Target, an AbiEii/AbiGii toxin family nucleotidyl transferase from Bacillota: MPSHVTTITSFAAEKYPNIFSQKETAVLTIDVERTFWEKLTILHKIANFPEGKTLPARYARHLYDVYNLGNSWVKESAFDRKELLEKDVAFKQKFYYAKGAHYETATLSSIELLPREDVLSALQEDYQAMRNMIYGNIPEFEEILEFLEKLQEEIHGLE

Starting design, a 63-residue minibinder: MTPEEELAVMLLRLDNFVDDVELAYIYGDIPIDEEKVEKELEKILKELFDAFQKFLEEQKKNQ

Modelled complex:
Amino acid sequence: MPSHVTTITSFAAEKYPNIFSQKETAVLTIDVERTFWEKLTILHKIANFPEGKTLPARYARHLYDVYNLGNSWVKESAFDRKELLEKDVAFKQKFYYAKGAHYETATLSSIELLPREDVLSALQEDYQAMRNMIYGNIPEFEEILEFLEKLQEEIHGLE
Amino acid sequence: MTPEEELAVMLLRLDNFVDDVELAYIYGDIPIDEEKVEKELEKILKELFDAFQKFLEEQKKNQ
Repeated sequence: MPSHVTTITSFAAEKYPNIFSQKETAVLTIDVERTFWEKLTILHKIANFPEGKTLPARYARHLYDVYNLGNSWVKESAFDRKELLEKDVAFKQKFYYAKGAHYETATLSSIELLPREDVLSALQEDYQAMRNMIYGNIPEFEEILEFLEKLQEEIHGLE
Repeated sequence: MTPEEELAVMLLRLDNFVDDVELAYIYGDIPIDEEKVEKELEKILKELFDAFQKFLEEQKKNQ
């Protein structure tokens, strides 16, 4: 992991010197459950993507990531911490407010995980392009959509 | 989680952050507060660096 990692660390030390303090590193709490809910709110934004705008490339990876996390122990662990959805939405409304993101419906009972028809072709093309870079399980795009539909129903039942 | 898994989670969090910022620009409702974005990026980079340090320590044990 040699030169690229070292280069990134050196750049970050110059730009953000307070991150690389010589004092002991703060105790880090890695929160995969929070990351899972963060991805779900991104899927919700994609589901509400504004008509007439072009979806950015490579967004299919978020659907794939949710498929993998949702088929692992992470799903049940995240469901035990379902308040994290509301916290993530509140944070994003404060820092990234967007009327078109429909944060008001990003609740357990109403969150939308399935892309609308008008962006499905772009997401499928993105996914086909990325499949050559995937290790391990390589699901068909339709399998991911079927999983997301079931996951959405599951989340709506958590109320 | 292993140190490798923790590093992967932090990479996903950075990935989410970048796209959340991109989506905010695309929606265009209000100007992005660049100072807040930089502060959040700084927090994410600190956590990522710490996860990477743990990963490096684990690799040293395997040598």

The binder's first helix runs from target I30 and V32, across a polar stretch around K39, R61 and H62, to a target loop bearing F49 and P50. Its connecting loop and second helix meet the target around F91, F95 and Y97. All structures and binding effects here are computed predictions, not measurements. Each trial is compared with the baseline, the best design so far.

## Trial 1: I26M, K54I

Binder I26, late in helix 1, rests against target F49 and P56 and makes a backbone hydrogen bond to target K53. Binder K54, in helix 2, has no steady contact. The model says the pair weakens the interface, so the baseline stands. M26 keeps only target P56. Branched isoleucine may fit this loop better, though the edits are not separated.

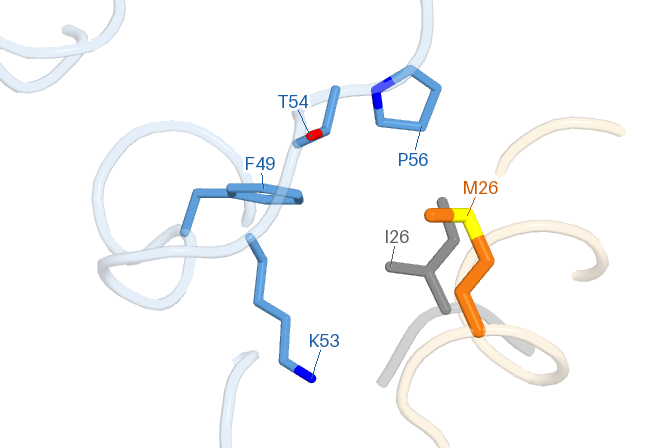
Binder I26M, with the old side chain gray, the new one orange, and target F49, K53 and P56 blue. Only one of the repeated predictions is pictured each time, with dashes for its possible hydrogen bonds; the description keeps to bonds found in a majority of the models.

## Trial 2: M1Y, D19Q

The binder's terminal M1 touches target I30, V32 and W73. Its helix 1 residue D19 forms a salt bridge with target R61 and contacts Y59 and H62. With both edits in place, predicted binding is weaker, and neither is kept. Y1 gains a hydrogen bond to the target V32 backbone but loses W73. Q19 hydrogen-bonds to target Y59, R61 and H62, which may not make up for the lost charge pair.

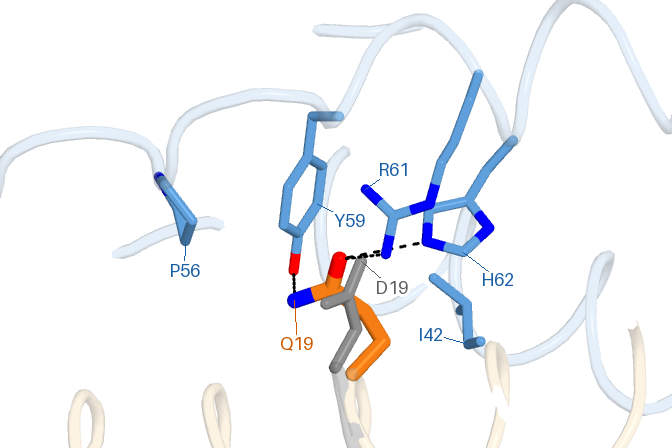
Binder D19Q beside target Y59, R61 and H62.

## Trial 3: F49L

Binder F49, in helix 2, has no persistent target contact in this baseline. In the event of F49L, affinity is expected to stay put, and the baseline is unchanged. Leucine finds no partner either, which probably explains the tolerance.

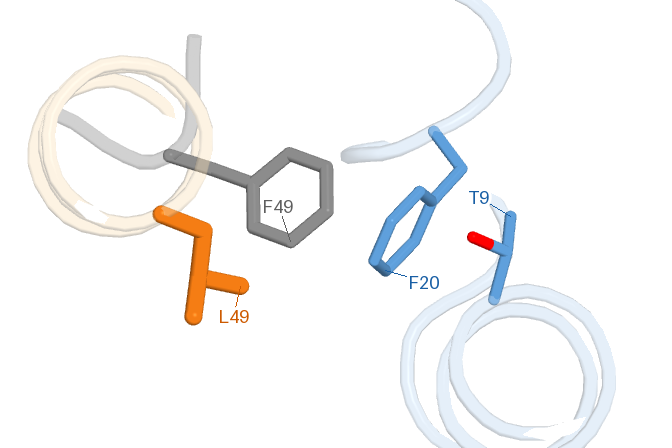
Binder F49L with target T9 and F20.

## Trial 4: Y27F

Binder Y27 ends helix 1, hydrogen-bonding to the target K45 backbone and touching P50, A98, G100 and A101. Basically, Y27F pushes predicted binding upward, and it enters the baseline. F27 keeps the packing and lies against target K45 without the hydrogen bond. This largely nonpolar patch seems to value the ring more than the hydroxyl.

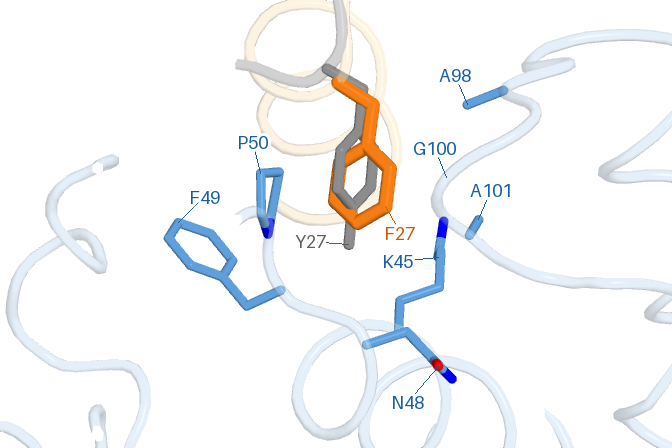
Binder Y27F among target K45, P50, A98, G100 and A101.

## Trial 5: G28N

Binder G28 sits in the connecting loop without a lasting target contact. For the G28N variant, modelled binding deteriorates, so glycine stays. N28 hydrogen-bonds to the backbone of target Y97 and K99, but the pose shifts, and binder D29 and I30 lose their contacts with that stretch. The turn may need glycine's backbone freedom.

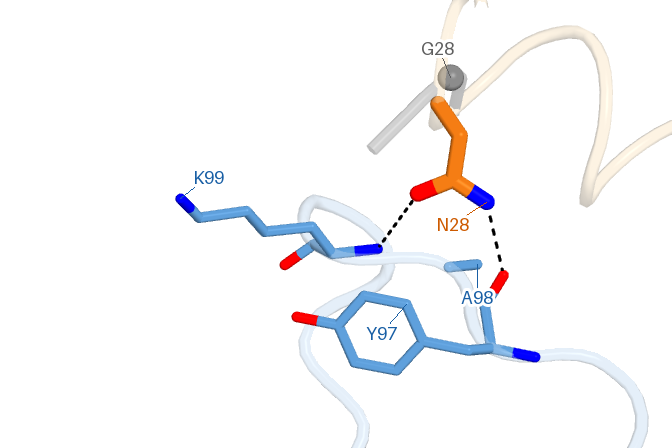
Binder G28N near target Y97, A98 and K99, with the old binder laid onto the new pose.

## Trial 6: K36A

Binder K36, in helix 2, leans on target F95. The model says K36A leaves the interface intact, and the baseline keeps lysine. Alanine still reaches target F95, suggesting that this contact needs neither length nor charge.

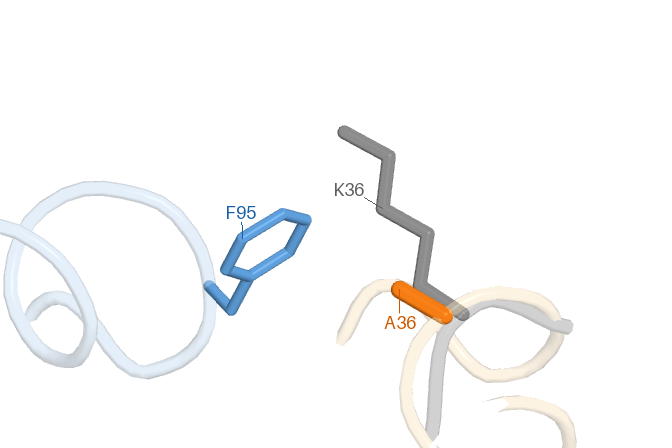
Binder K36A beside target F95, with the old binder laid onto the new pose.

## Trial 7: V9T, L12M

In binder helix 1, V9 touches target I30 and V32, and L12 touches target T35 and K39. With both edits in place, computed binding is stronger, and both carry forward. T9 keeps valine's partners, while M12 also reaches target D65 and L69. The pose shifts, and binder D15 loses its salt bridge to target K39. Methionine's reach is a plausible source of the gain, but neither edit is tested alone.

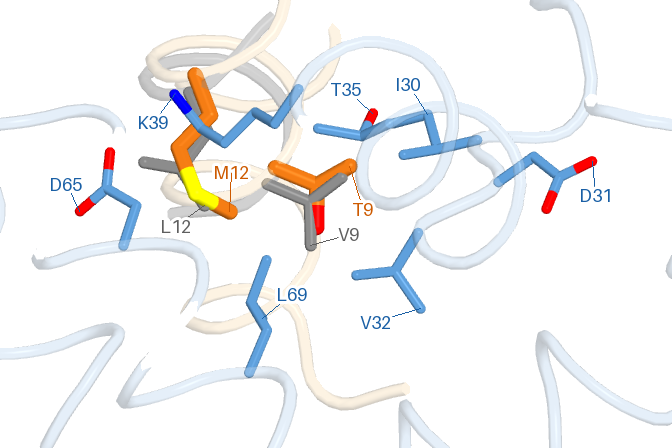
Binder V9T and L12M with target I30, V32, T35, K39, D65 and L69.

## Trial 8: E47K, D50R

In binder helix 2, E47 lies against target L28, and D50 grazes target A26. With these two charge reversals, affinity is predicted to decrease, and both are dropped. K47 adds a salt bridge to target D31, and R50 brushes target E24. The pose shifts, taking binder M1, E6 and T9 off target I30. That lost packing may outweigh the new charge pairing.

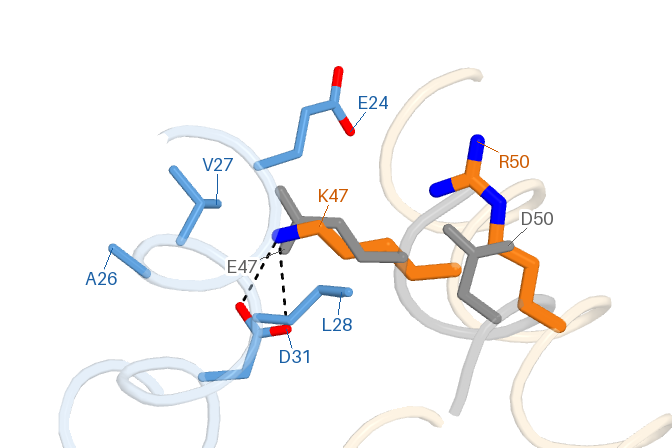
Binder E47K and D50R near target E24, A26, L28 and D31.

## Trial 9: D50R

Binder D50, in marginal contact with target A26, now changes alone. Basically, D50R moves predicted binding nowhere, and the baseline stands. R50 also only skims target A26, while binder F49 loses a contact with target F20. This points to E47K, alone or in combination, as the liability in trial 8.

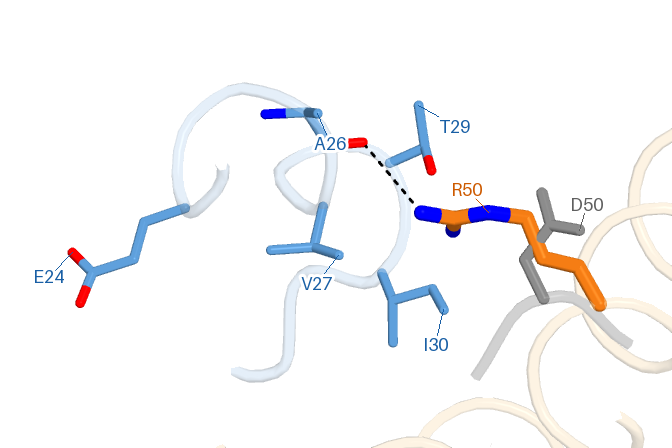
Binder D50R near target E24, A26 and V27.

## Trial 10: I44F, D50R

The same D50 edit now accompanies one at binder I44, a helix 2 residue with no steady target contact. For this variant, predicted binding deteriorates sharply, and it is set aside. Neither new residue holds the target, yet the pose shifts and binder M1 leaves target V32 and W73. Since D50R alone is neutral, the bulky phenylalanine may be disturbing the binder's own packing.

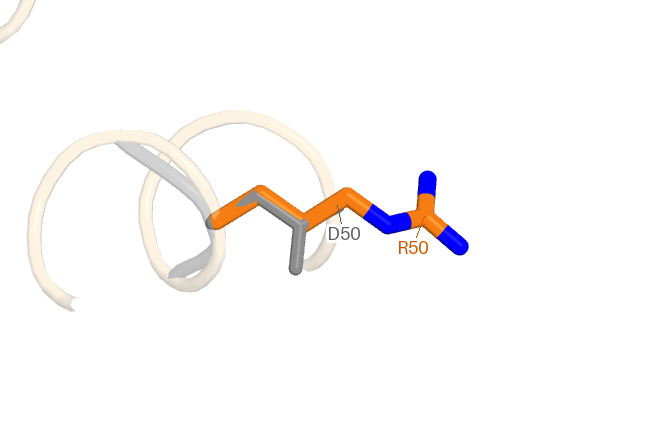
Binder D50R, with the old binder laid onto the new pose and no target residue close enough to draw.

## Trial 11: F27D, L45K

Binder F27 nestles among target K45, F49, P50, A98, G100 and A101, while L45 in helix 2 just reaches target F20. The model says these edits weaken the interface, so neither is kept. In a shifted pose, D27 makes only glancing contacts and the new lysine has no steady partner. Losing the ring is the likely cost, though L45K may contribute.

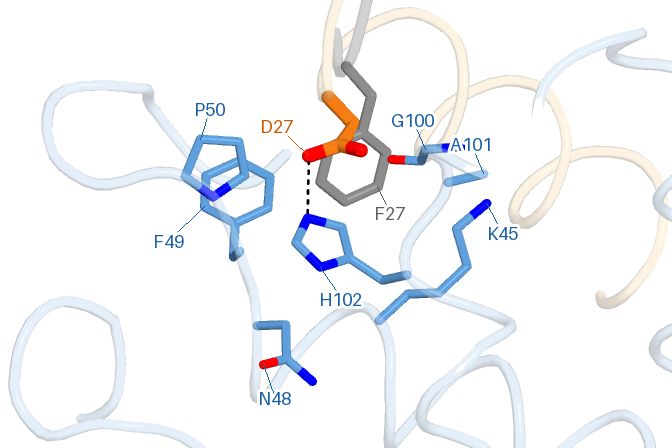
Binder F27D among target K45, F49, P50, G100 and A101.

## Trial 12: L23H, E40R

Binder L23, in helix 1, contacts target K45, F49 and Y59, and E40 in helix 2 touches target F91. With both edits in place, predicted binding is far weaker than for the baseline, which stays. The pose shifts and H23 retains only target K45, while R40 keeps target F91 and adds a salt bridge to E38. Polar histidine may suit leucine's aromatic neighbours poorly, but its effect is not isolated.

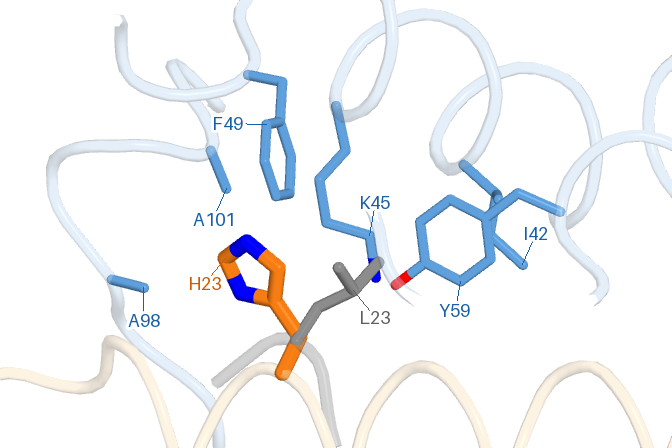
Binder L23H with target K45, F49 and Y59.

## Trial 13: D20G

Binder D20, in helix 1, forms salt bridges with target K45 and K92 and touches I42 and Y96. In the event of D20G, affinity is expected to increase, and the edit joins the baseline. G20 hydrogen-bonds through its backbone to target Y96. As the pose shifts, binder F17 gains target F95 and binder I26 gains target P50, while binder F27 leaves target A98, G100 and A101. Removing the side chain may let the helix settle into a better fit.

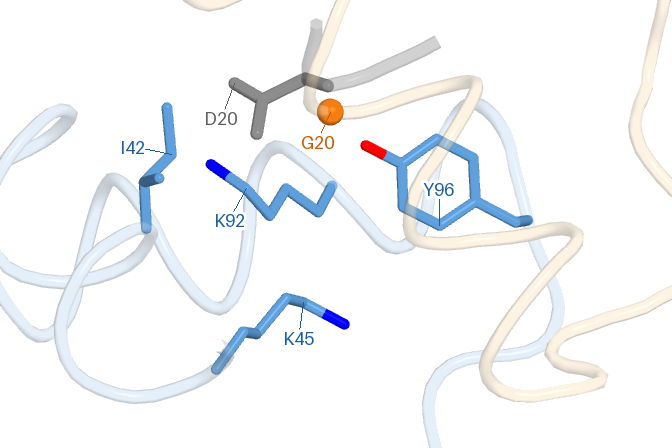
Binder D20G with target I42, K45, K92 and Y96.

## Trial 14: E47K, Q53K

In binder helix 2, E47 touches target L28, and Q53 has no regular partner. Basically, the pair pushes computed binding downward and is dropped. K47 trades target L28 for a salt bridge with D31, and binder K53 stays free. As in trial 8, binder M1, E6 and T9 leave target I30, suggesting that E47K draws the binder out of position.

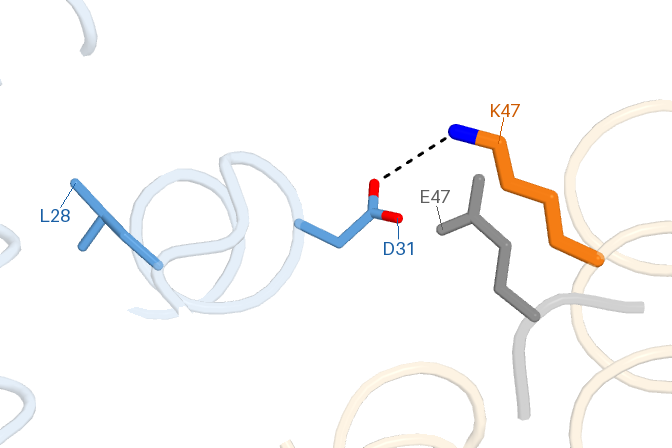
Binder E47K with target L28 and D31.

## Trial 15: G28N

Binder G28 still has no steady target contact in a baseline that has since gained V9T, L12M and D20G. For this G28N variant, predicted binding deteriorates sharply, and glycine stays. N28 finds no partner, and neighbouring D29 loses hydrogen bonds to target Y97 and Y103. Again, the loop's shape appears to depend on glycine.

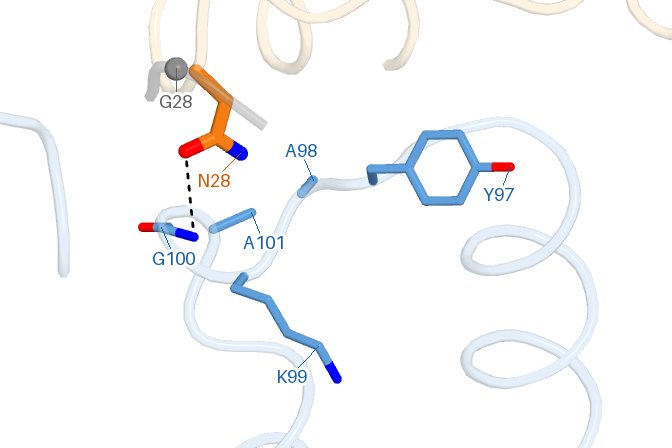
Binder G28N near target Y97 through A101.

## Trial 16: A24S

Binder A24, in helix 1, sits against target Y96. The model says A24S weakens the interface, so alanine remains. S24 still touches Y96, but binder F17 loses target F95, and binder D29 loses its backbone bond to target Y97. A hydroxyl may suit this aromatic contact less well than a plain methyl.

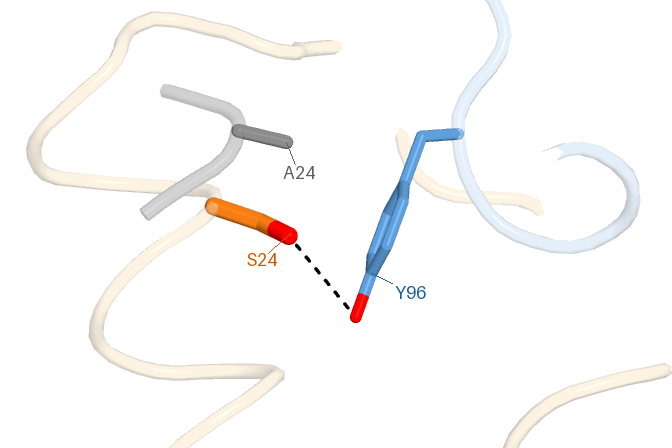
Binder A24S beside target Y96.

## Final design

The best design carries V9T, L12M, D20G and Y27F. It is predicted to bind far better than the start, and its interface is modelled with confidence.

Final sequence: MTPEEELATMLMRLDNFVDGVELAYIFGDIPIDEEKVEKELEKILKELFDAFQKFLEEQKKNQ

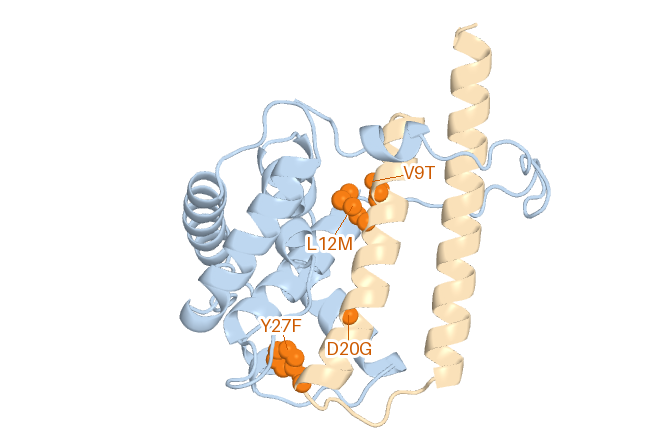
The final complex, with the target pale blue, the binder pale orange and the side chains that differ from the start as orange spheres.

## What the target wants

The predictions favor an interface carried by binder helix 1. At one end, M1, E6, T9 and M10 cover target I30, and M12 reaches target L69. In the middle, polar N16 bonds to target E38 and K39, and acidic D19 pairs with target R61. Small residues at binder 20 and 24 suit target Y96. Nonpolar L23 and I26 and a phenyl ring at 27 suit the surface around target K45, F49, P50 and Y59. Glycine is favored at loop position 28. Helix 2 adds contacts with target F91 and F95, and tolerates K36A, F49L and D50R individually.

The predictions disfavor asparagine at binder 28 and serine at 24. On the less certain evidence of paired edits, they also disfavor lysine at 47, extra bulk at 44, methionine at 26, loss of the charge at 19, and polar replacements at 23 or 27. A new salt bridge or hydrogen bond does not appear to pay when it displaces existing packing.